The target is a SAM domain-containing protein from Reticulomyxa filosa, possibly just one domain of it: MAEDPGKQEIRSFLKILRPMYVGRILDWLYDYYECDDMESVVVISREQWSRIFKEVGLLEGQQVKLLNALNELRIKKDLKPLNIGDFREEGAEKPELNDTNKIK

The starting binder is a nanobody of 113 residues: QVQLQESGGGLVQPGGSLRLSCAASGTTIRLNFMGWYRQAPGKERELVASITSKGSINYAESVEGRFTISRDNVKNTLYLQMNSLKPEDTAMYYCRDFRHDSWGQGTQVTVSS

Folding the sequences together gives this model.
Amino acid sequence: MAEDPGKQEIRSFLKILRPMYVGRILDWLYDYYECDDMESVVVISREQWSRIFKEVGLLEGQQVKLLNALNELRIKKDLKPLNIGDFREEGAEKPELNDTNKIK
Amino acid sequence: QVQLQESGGGLVQPGGSLRLSCAASGTTIRLNFMGWYRQAPGKERELVASITSKGSINYAESVEGRFTISRDNVKNTLYLQMNSLKPEDTAMYYCRDFRHDSWGQGTQVTVSS
């Protein structure tokens, strides 16, 4: 099956993740956000990555792995690295069965 | 304003089949990233299947080979064909339009003897 070279480039980058996530994230990057190569992937916003992480259900360890790899590319292009802590705050939710703190 | 209305749920025996429908208004679904989610009691809502505007399809591991997502552009309707149903497929099923961040009201699927 022939694949667009830009899509193949993005897929290859994503293979640092567990296989179950690769296609899901690629759908968001290539089809939804219309990233047609890694140069466009490198520059999408923190908010767009946060949406992807939430919608795909990407586990925290996988998020860190992806962000570290992404930041290496961003630094090479003189871009500010994404703050990994910002994603933990947005993706971190304390499971509370009764949610008693909100009742107060 | 996008409105999504699911239908086709019901009670079915293990091994049975159902086809869920999601009729859309206020949008043209062939242009949208769409998906089916499900939520069983006491569980988090999970993505079951998705289809992009370009036709790329992804399934959850638990349903791959048994469920098929598709759409009918004439009827502006998203489908989920569910075969070889198991008790663990029992859940409320929701249609979602990712482009507009819109959800349907849900349709109940119950797989029980």
């Amino acid at each position: 099956m022939a694949e667009d070279p830009g899509k193949q480039e993005i897929r290859s980058f994503l293979k640092i993740l567990r296989p179950m996530y690769v296609g899901r994230i690629l759908d968001w990057l290539y089809d939804y956000y219309e990233c047609d190569d890694m140069e466009s992937v490198v520059v999408i916003s923190r908010e767009q990555w946060s949406r992807i992480f939430k919608e795909v259900g990407l586990l925290e360890g996988q998020q860190v792995k992806l962000l570290n790899a992404l930041n290496e590319l961003r630094i090479k292009k003189d871009l500010k690295p994404l703050n990994i802590g910002d994603f933990r705050e947005e993706g971190a939710e304390k499971p509370e069965l009764n949610d008693t703190n909100k009742i107060k | 304003q996008v409105q999504l209305q699911e239908s086709g749920g019901g009670l079915v025996q293990p091994g049975g089949s159902l086809r869920l429908s999601c009729a859309a208004s206020g949008t043209t679904i062939r242009l949208n990233f769409m998906g089916w989610y499900r939520q069983a009691p006491g569980k988090e809502r999970e993505l079951v299947a998705s289809i992009t505007s370009k036709g790329s399809i992804n399934y959850a591991e638990s349903v791959e080979g048994r469920f098929t997502i598709s759409r009918d552009n004439v009827k502006n309707t998203l489908y989920l064909q569910m075969n070889s149903l198991k008790p663990e497929d029992t859940a409320m099923y929701y249609c979602r339009d990712f482009r507009h961040d819109s959800w349907g009201q849900g349709t109940q699927v119950t797989v029980s003897s």

The site is mostly helical, comprising the target's K7, M20, G23, R24, D27, W28, Y30, D31, Y32, R51 and E55, with E34 in a loop. It mixes aromatic rings with charges of both signs. Numbering runs sequentially along each chain, without an antibody scheme.

Every structure and binding effect here is computed, and none is measured. Each step is compared with the baseline, the best design so far. This begins as the starting nanobody, which the prediction cannot place reliably on the target.

## Step 1: positions 50 and 98

The binder changes from S to A at position 50 in CDR2 and F to R at position 98 in CDR3. Neither old residue has known contacts. Introduce this pair and what you get is a decline in predicted binding. The placement stays uncertain, so contacts offer no explanation.

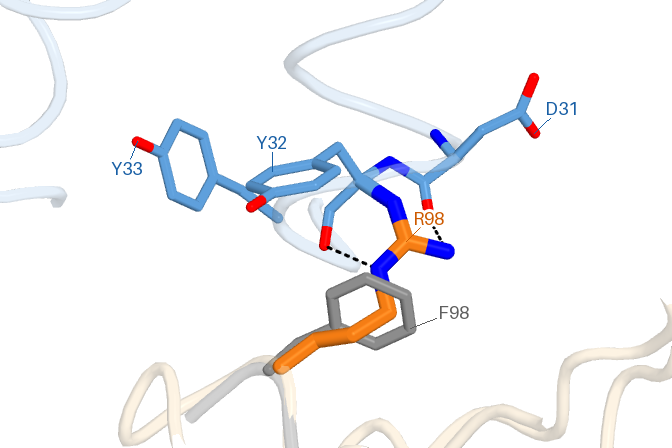
F to R at position 98 near target D31, Y32 and Y33, with the old binder laid onto the new pose, the old side chain gray, the new one orange and target residues blue. Each close-up shows one of several predicted models, with close polar atoms joined by dashes; only those that persist from model to model count as bonds in the text.

## Step 2: position 33

Now, when it comes to F to L at position 33, a CDR1 residue with no established partners, predicted binding gets worse. Leucine keeps the hydrophobic character and gives up the ring, but without a dependable pose we cannot say why that matters.

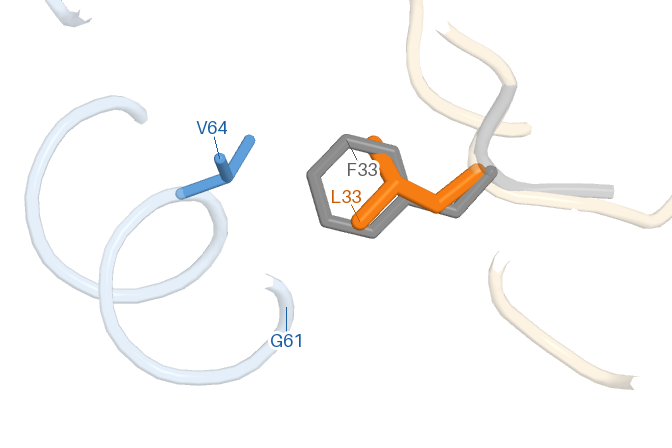
F to L at position 33 near target G61 and V64, with the old binder laid onto the new pose.

## Step 3: positions 98 and 99

F to R at position 98 comes with R to A at position 99, shifting a positive charge along CDR3. The old contacts are unknown. Predicted binding after these mutations deteriorates. Again, no trustworthy interface emerges to explain it.

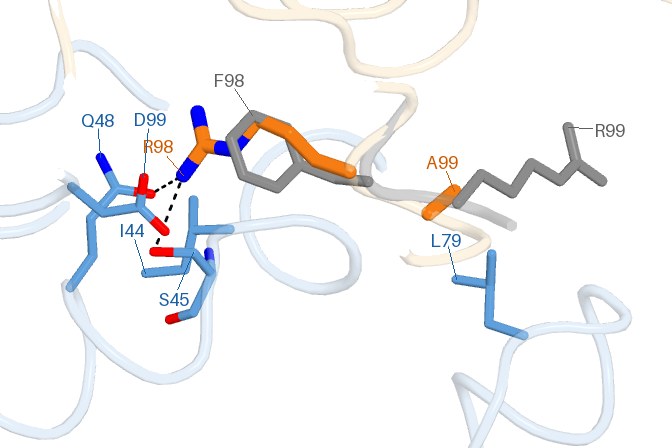
F to R at 98 and R to A at 99, with target I44, S45, Q48, L79 and D99 and the old binder laid onto the new pose.

## Step 4: positions 52 and 56

Two CDR2 residues without known partners change: T to A at position 52 and S to Y at position 56. For this variant, the predicted affinity declines. One hydroxyl disappears and another moves out onto a bulky ring, but the pose is too uncertain to assign a cause.

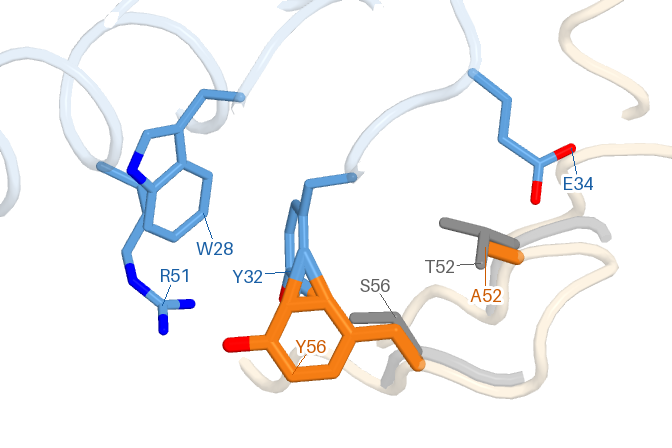
T to A at 52 and S to Y at 56, with target W28, Y32, E34 and R51 and the old binder laid onto the new pose.

## Step 5: position 56

Introduce S to R at position 56, whose contacts are still unknown, and what you get is weaker predicted binding. Although the target has acidic residues to offer, this added positive charge does not settle the binder against them.

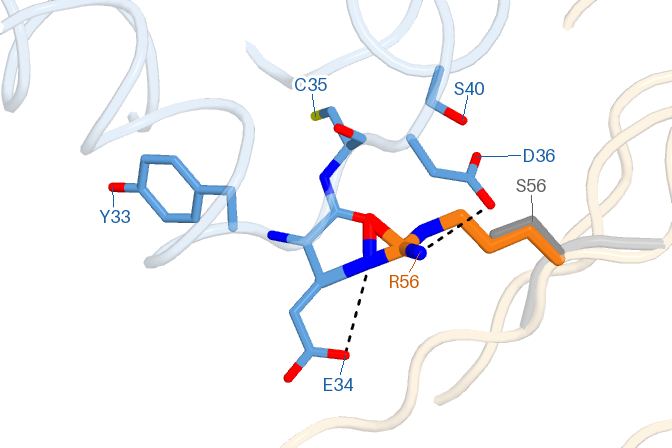
S to R at position 56, with target Y33, E34, C35, D36 and S40 and the old binder laid onto the new pose.

## Step 6: position 50

The mutation is S to H at position 50, where the serine has no assignable contacts. Here, predicted binding gets much better, and the variant becomes the baseline.

A credible pose appears. The binder's H50 rests against target R24 and D27 and hydrogen-bonds to D27. Histidine reaches farther than serine and combines a flat face with hydrogen-bonding nitrogens, which probably suits these oppositely charged neighbors one helical turn apart.

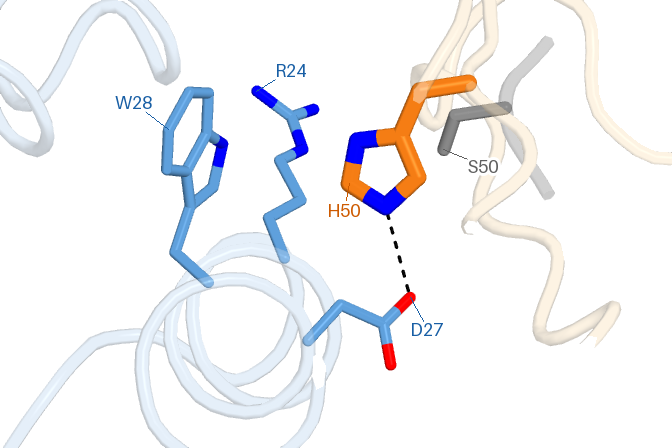
S to H at position 50, with target R24, D27 and W28.

## Step 7: positions 31 and 99

The binder takes L to S at position 31 and R to Q at position 99. Its L31, in CDR1, has no consistent target contact, while its R99 just grazes target Y32. Predicted binding after these mutations improves, and both carry forward.

The new S31 also lacks a steady partner, but Q99 lies against target Y32. A shorter, neutral side chain may fit that ring more comfortably, though the two mutations' effects cannot be separated.

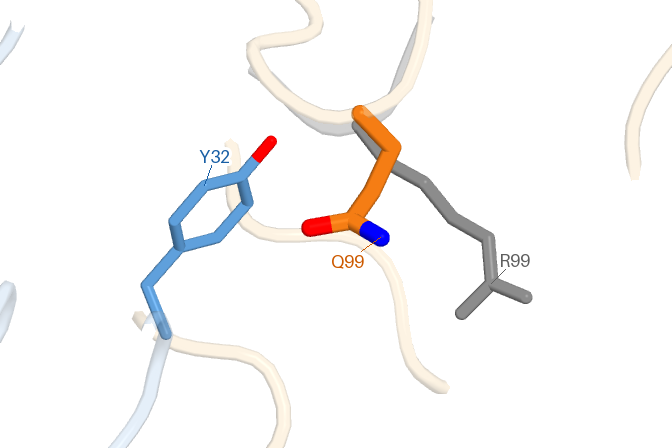
R to Q at position 99, with target Y32.

## Step 8: positions 53 and 58

In CDR2, S goes to G at position 53 and N to W at position 58. The binder's S53 only brushes target D31. Its N58 touches target G23 and R24 and hydrogen-bonds to D27 and the G23 backbone. For this variant, the predicted affinity improves, and both mutations join the baseline.

The new G53 makes no lasting contact, while W58 covers target G23 and R24 without the old hydrogen bonds. As the pose shifts, the binder's framework L47 meets target R24 and its Y37 loses hydrogen bonds to target E55. A broad ring plausibly suits the flat patch glycine leaves on a helix, but G53 may contribute too.

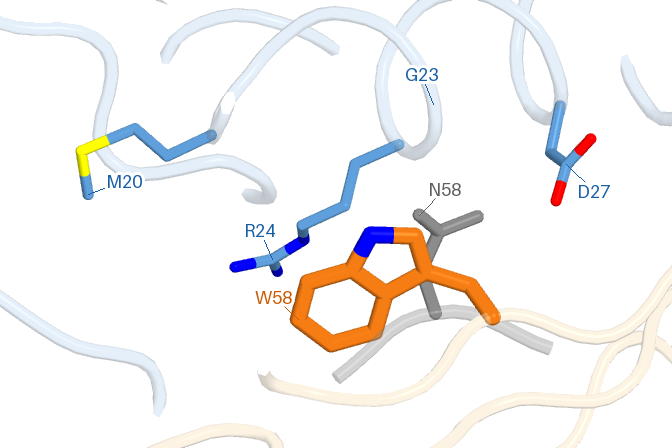
N to W at position 58, with target M20, G23, R24 and D27.

## Step 9: positions 58 and 99

Next come W to R at position 58 and Q to H at position 99, replacing residues that lie against target G23 and R24, and target Y32, respectively. Introduce both and what you get is a steep decline in predicted binding.

The binder's H99 still touches target Y32. Its R58 keeps the old neighbors, adding a salt bridge to target D27 and a hydrogen bond to the G23 backbone, but approaches the target's positive R11. The pose moves, restoring binder Y37's bonds to target E55 and parting binder L47 from target R24. Repulsion and the lost tryptophan may outweigh the new polar contacts, though H99 could share responsibility.

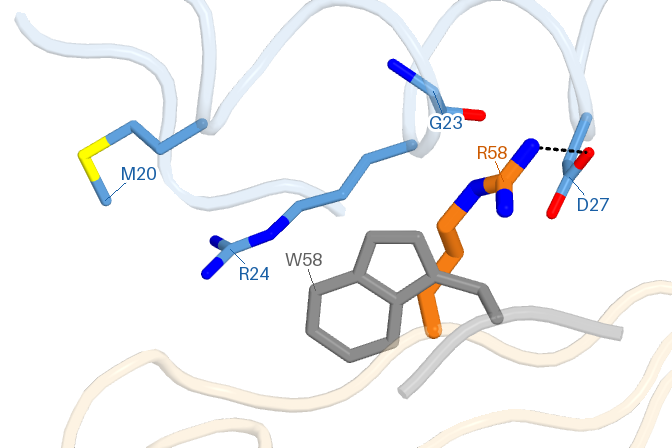
W to R at position 58, with target M20, G23, R24 and D27.

## Step 10: positions 52 and 98

The mutations are T to N at position 52 and F to M at position 98. The binder's T52 sits against target D27 and D31, hydrogen-bonding to D31. Its F98 contacts target W28 and E55, and its backbone hydrogen-bonds to target R51. With this pair, predicted binding gets much worse. No reliable pose remains, and either disturbed contact region could be the cause.

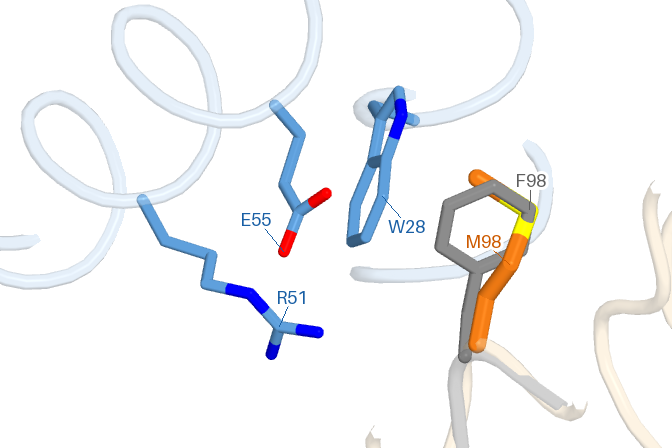
F to M at position 98, with target W28, R51 and E55 and the variant laid onto the earlier design's pose.

## Step 11: position 98

F to V at position 98 shortens the side chain that meets target W28 and E55. Predicted binding after this mutation deteriorates.

The binder's V98 retains target W28 but loses E55 and the backbone bond to R51. In the shifted pose, binder H50 leaves target R24, and binder D101 moves away from the like charge of target E55. Valine is probably too short to span this pocket.

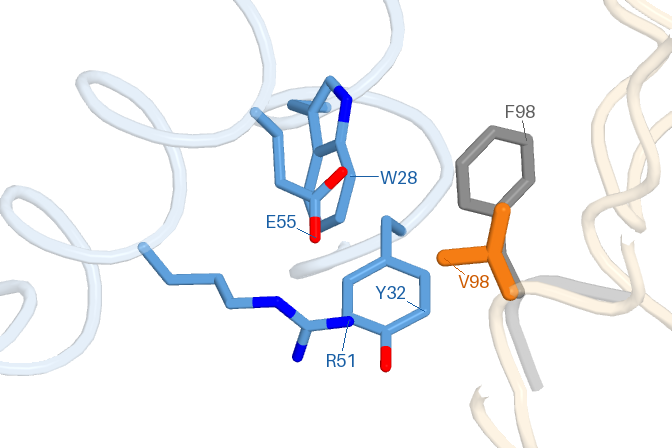
F to V at position 98, with target W28, Y32, R51 and E55.

## Step 12: position 33

F to W at position 33 enlarges a ring nestled against target W28 and Y32. For this variant, the predicted affinity declines sharply.

The binder's W33 keeps both partners and reaches target D27, while its H50 loses touch with target R24. The extra bulk may crowd the histidine, so an added contact need not mean a better fit.

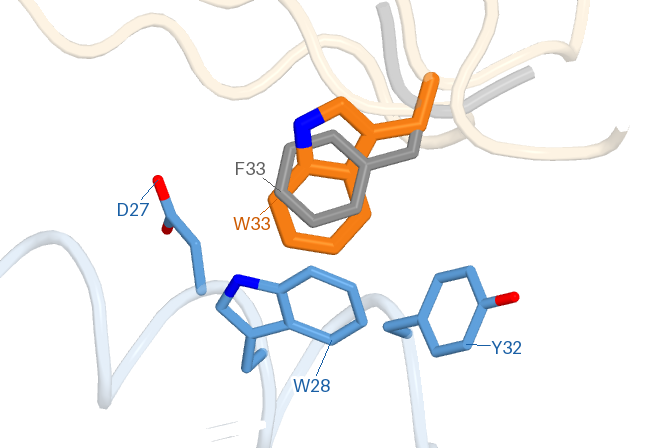
F to W at position 33, with target D27, W28 and Y32.

## Step 13: position 96

The binder's R96, in CDR3, forms a salt bridge with target E55 while lying near the target's positive R51. Introduce R to E at position 96 and what you get is a large drop in predicted binding.

The pose shifts, and the new E96 sits near target E55. Turning attraction into repulsion is the likely cost.

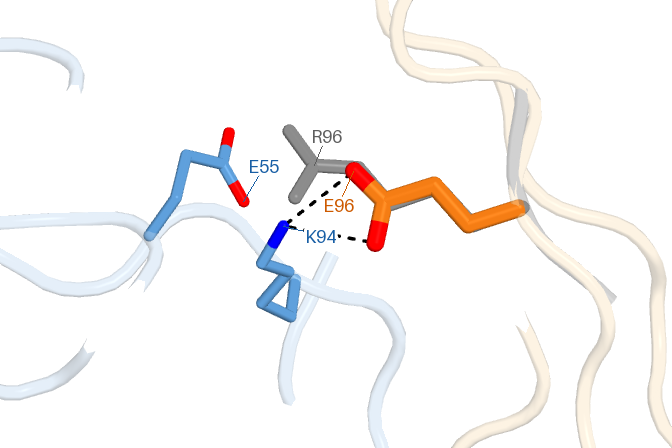
R to E at position 96, with target E55 and K94 and the old binder laid onto the new pose.

## Step 14: positions 52 and 101

T to I at position 52 replaces the hydroxyl that bonds to target D31, and D to N at position 101 neutralizes a CDR3 charge near target E55. When it comes to this pair, predicted binding gets far worse. The binder can no longer be placed reliably, and any relief of repulsion at 101 is hidden in the combined result.

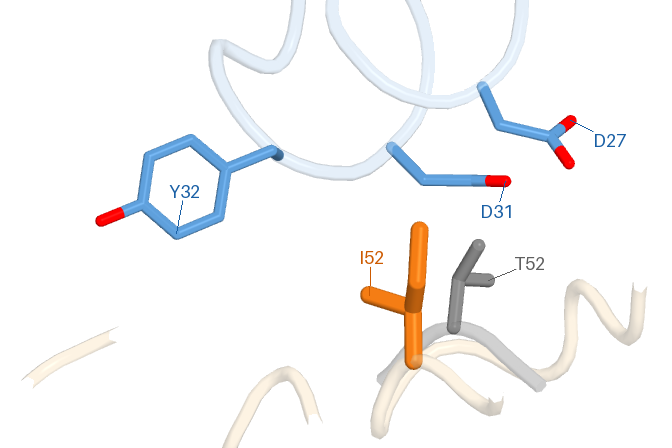
T to I at position 52, with target D27, D31 and Y32.

## Step 15: positions 50 and 101

H to D at position 50 replaces the ring touching target R24 and D27, while D to M at position 101 removes the acid near target E55. Predicted binding after these mutations deteriorates greatly, leaving no dependable pose. An aspartate facing target D27 would probably be repelled, although the methionine's part is unresolved.

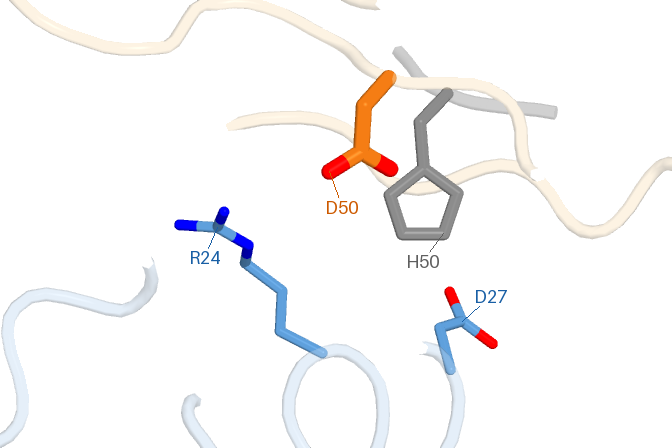
H to D at position 50, with target R24 and D27.

## Step 16: position 52

T to I at position 52 now comes alone, at the residue touching target D27 and D31. For this variant, the predicted affinity falls steeply, and the pose dissolves.

Isoleucine is branched like threonine, but it is larger and cannot hydrogen-bond to target D31, a likely mismatch beside two acids. This mutation could by itself account for step 14.

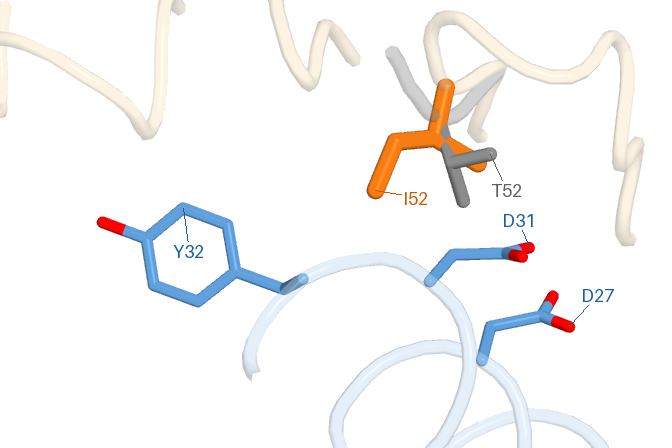
T to I at position 52, with target D27, D31 and Y32.

## Step 17: positions 52 and 56

T to S at position 52 and S to L at position 56 alter two residues that both hydrogen-bond to target D31. Introduce them and what you get is far weaker predicted binding, with no credible placement.

Serine keeps a hydroxyl but lacks threonine's methyl, while leucine's side chain cannot hydrogen-bond. Either loss might loosen the hold on target D31.

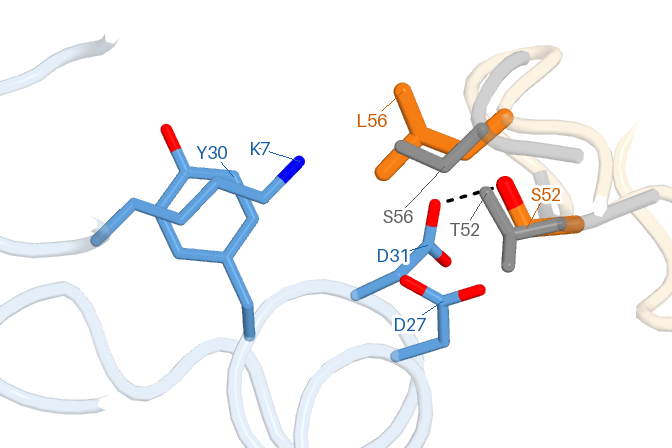
T to S at 52 and S to L at 56, with target K7, D27, Y30 and D31.

## What this target asks of a binder

The best design overall is the baseline from step 8: QVQLQESGGGLVQPGGSLRLSCAASGTTIRSNFMGWYRQAPGKERELVAHITGKGSIWYAESVEGRFTISRDNVKNTLYLQMNSLKPEDTAMYYCRDFQHDSWGQGTQVTVSS

It carries L to S at 31, S to H at 50, S to G at 53, N to W at 58 and R to Q at 99. Its predicted binding is far better than the start's, and its modelled interface is moderately confident.

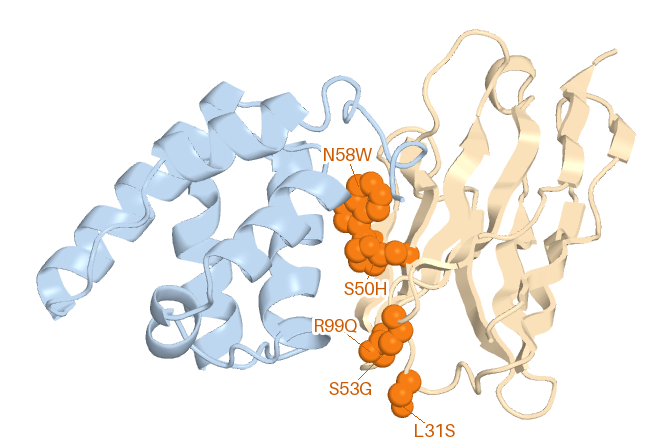
The final complex, with the target pale blue, the binder pale orange and side chains that differ from the start as orange spheres.

The predictions favor a CDR2 fitted along the target helix from G23 to D31. Histidine at binder position 50, beside target R24 and D27, is the clearest gain. Small hydroxyl-bearing residues, T52 and S56, bond to target D31, with binder K54 alongside. The binder's W58 covers target G23 and R24, and its L47 also meets R24, though the support for tryptophan comes from paired mutations.

Against the target's aromatics, the predictions favor phenylalanine at binder positions 33 and 98, both touching target W28, and tentatively glutamine at 99 beside target Y32. Position 96 favors arginine, paired with target E55. The binder's D101 remains near that same acid, but it is never changed alone, so the value of neutralizing it is unknown.

The predictions argue against resizing the ring at 33, shrinking 98, putting isoleucine at 52 or an acid at 96. Less certainly, they disfavor an acid at 50, arginine at 58 and bulky residues at 56.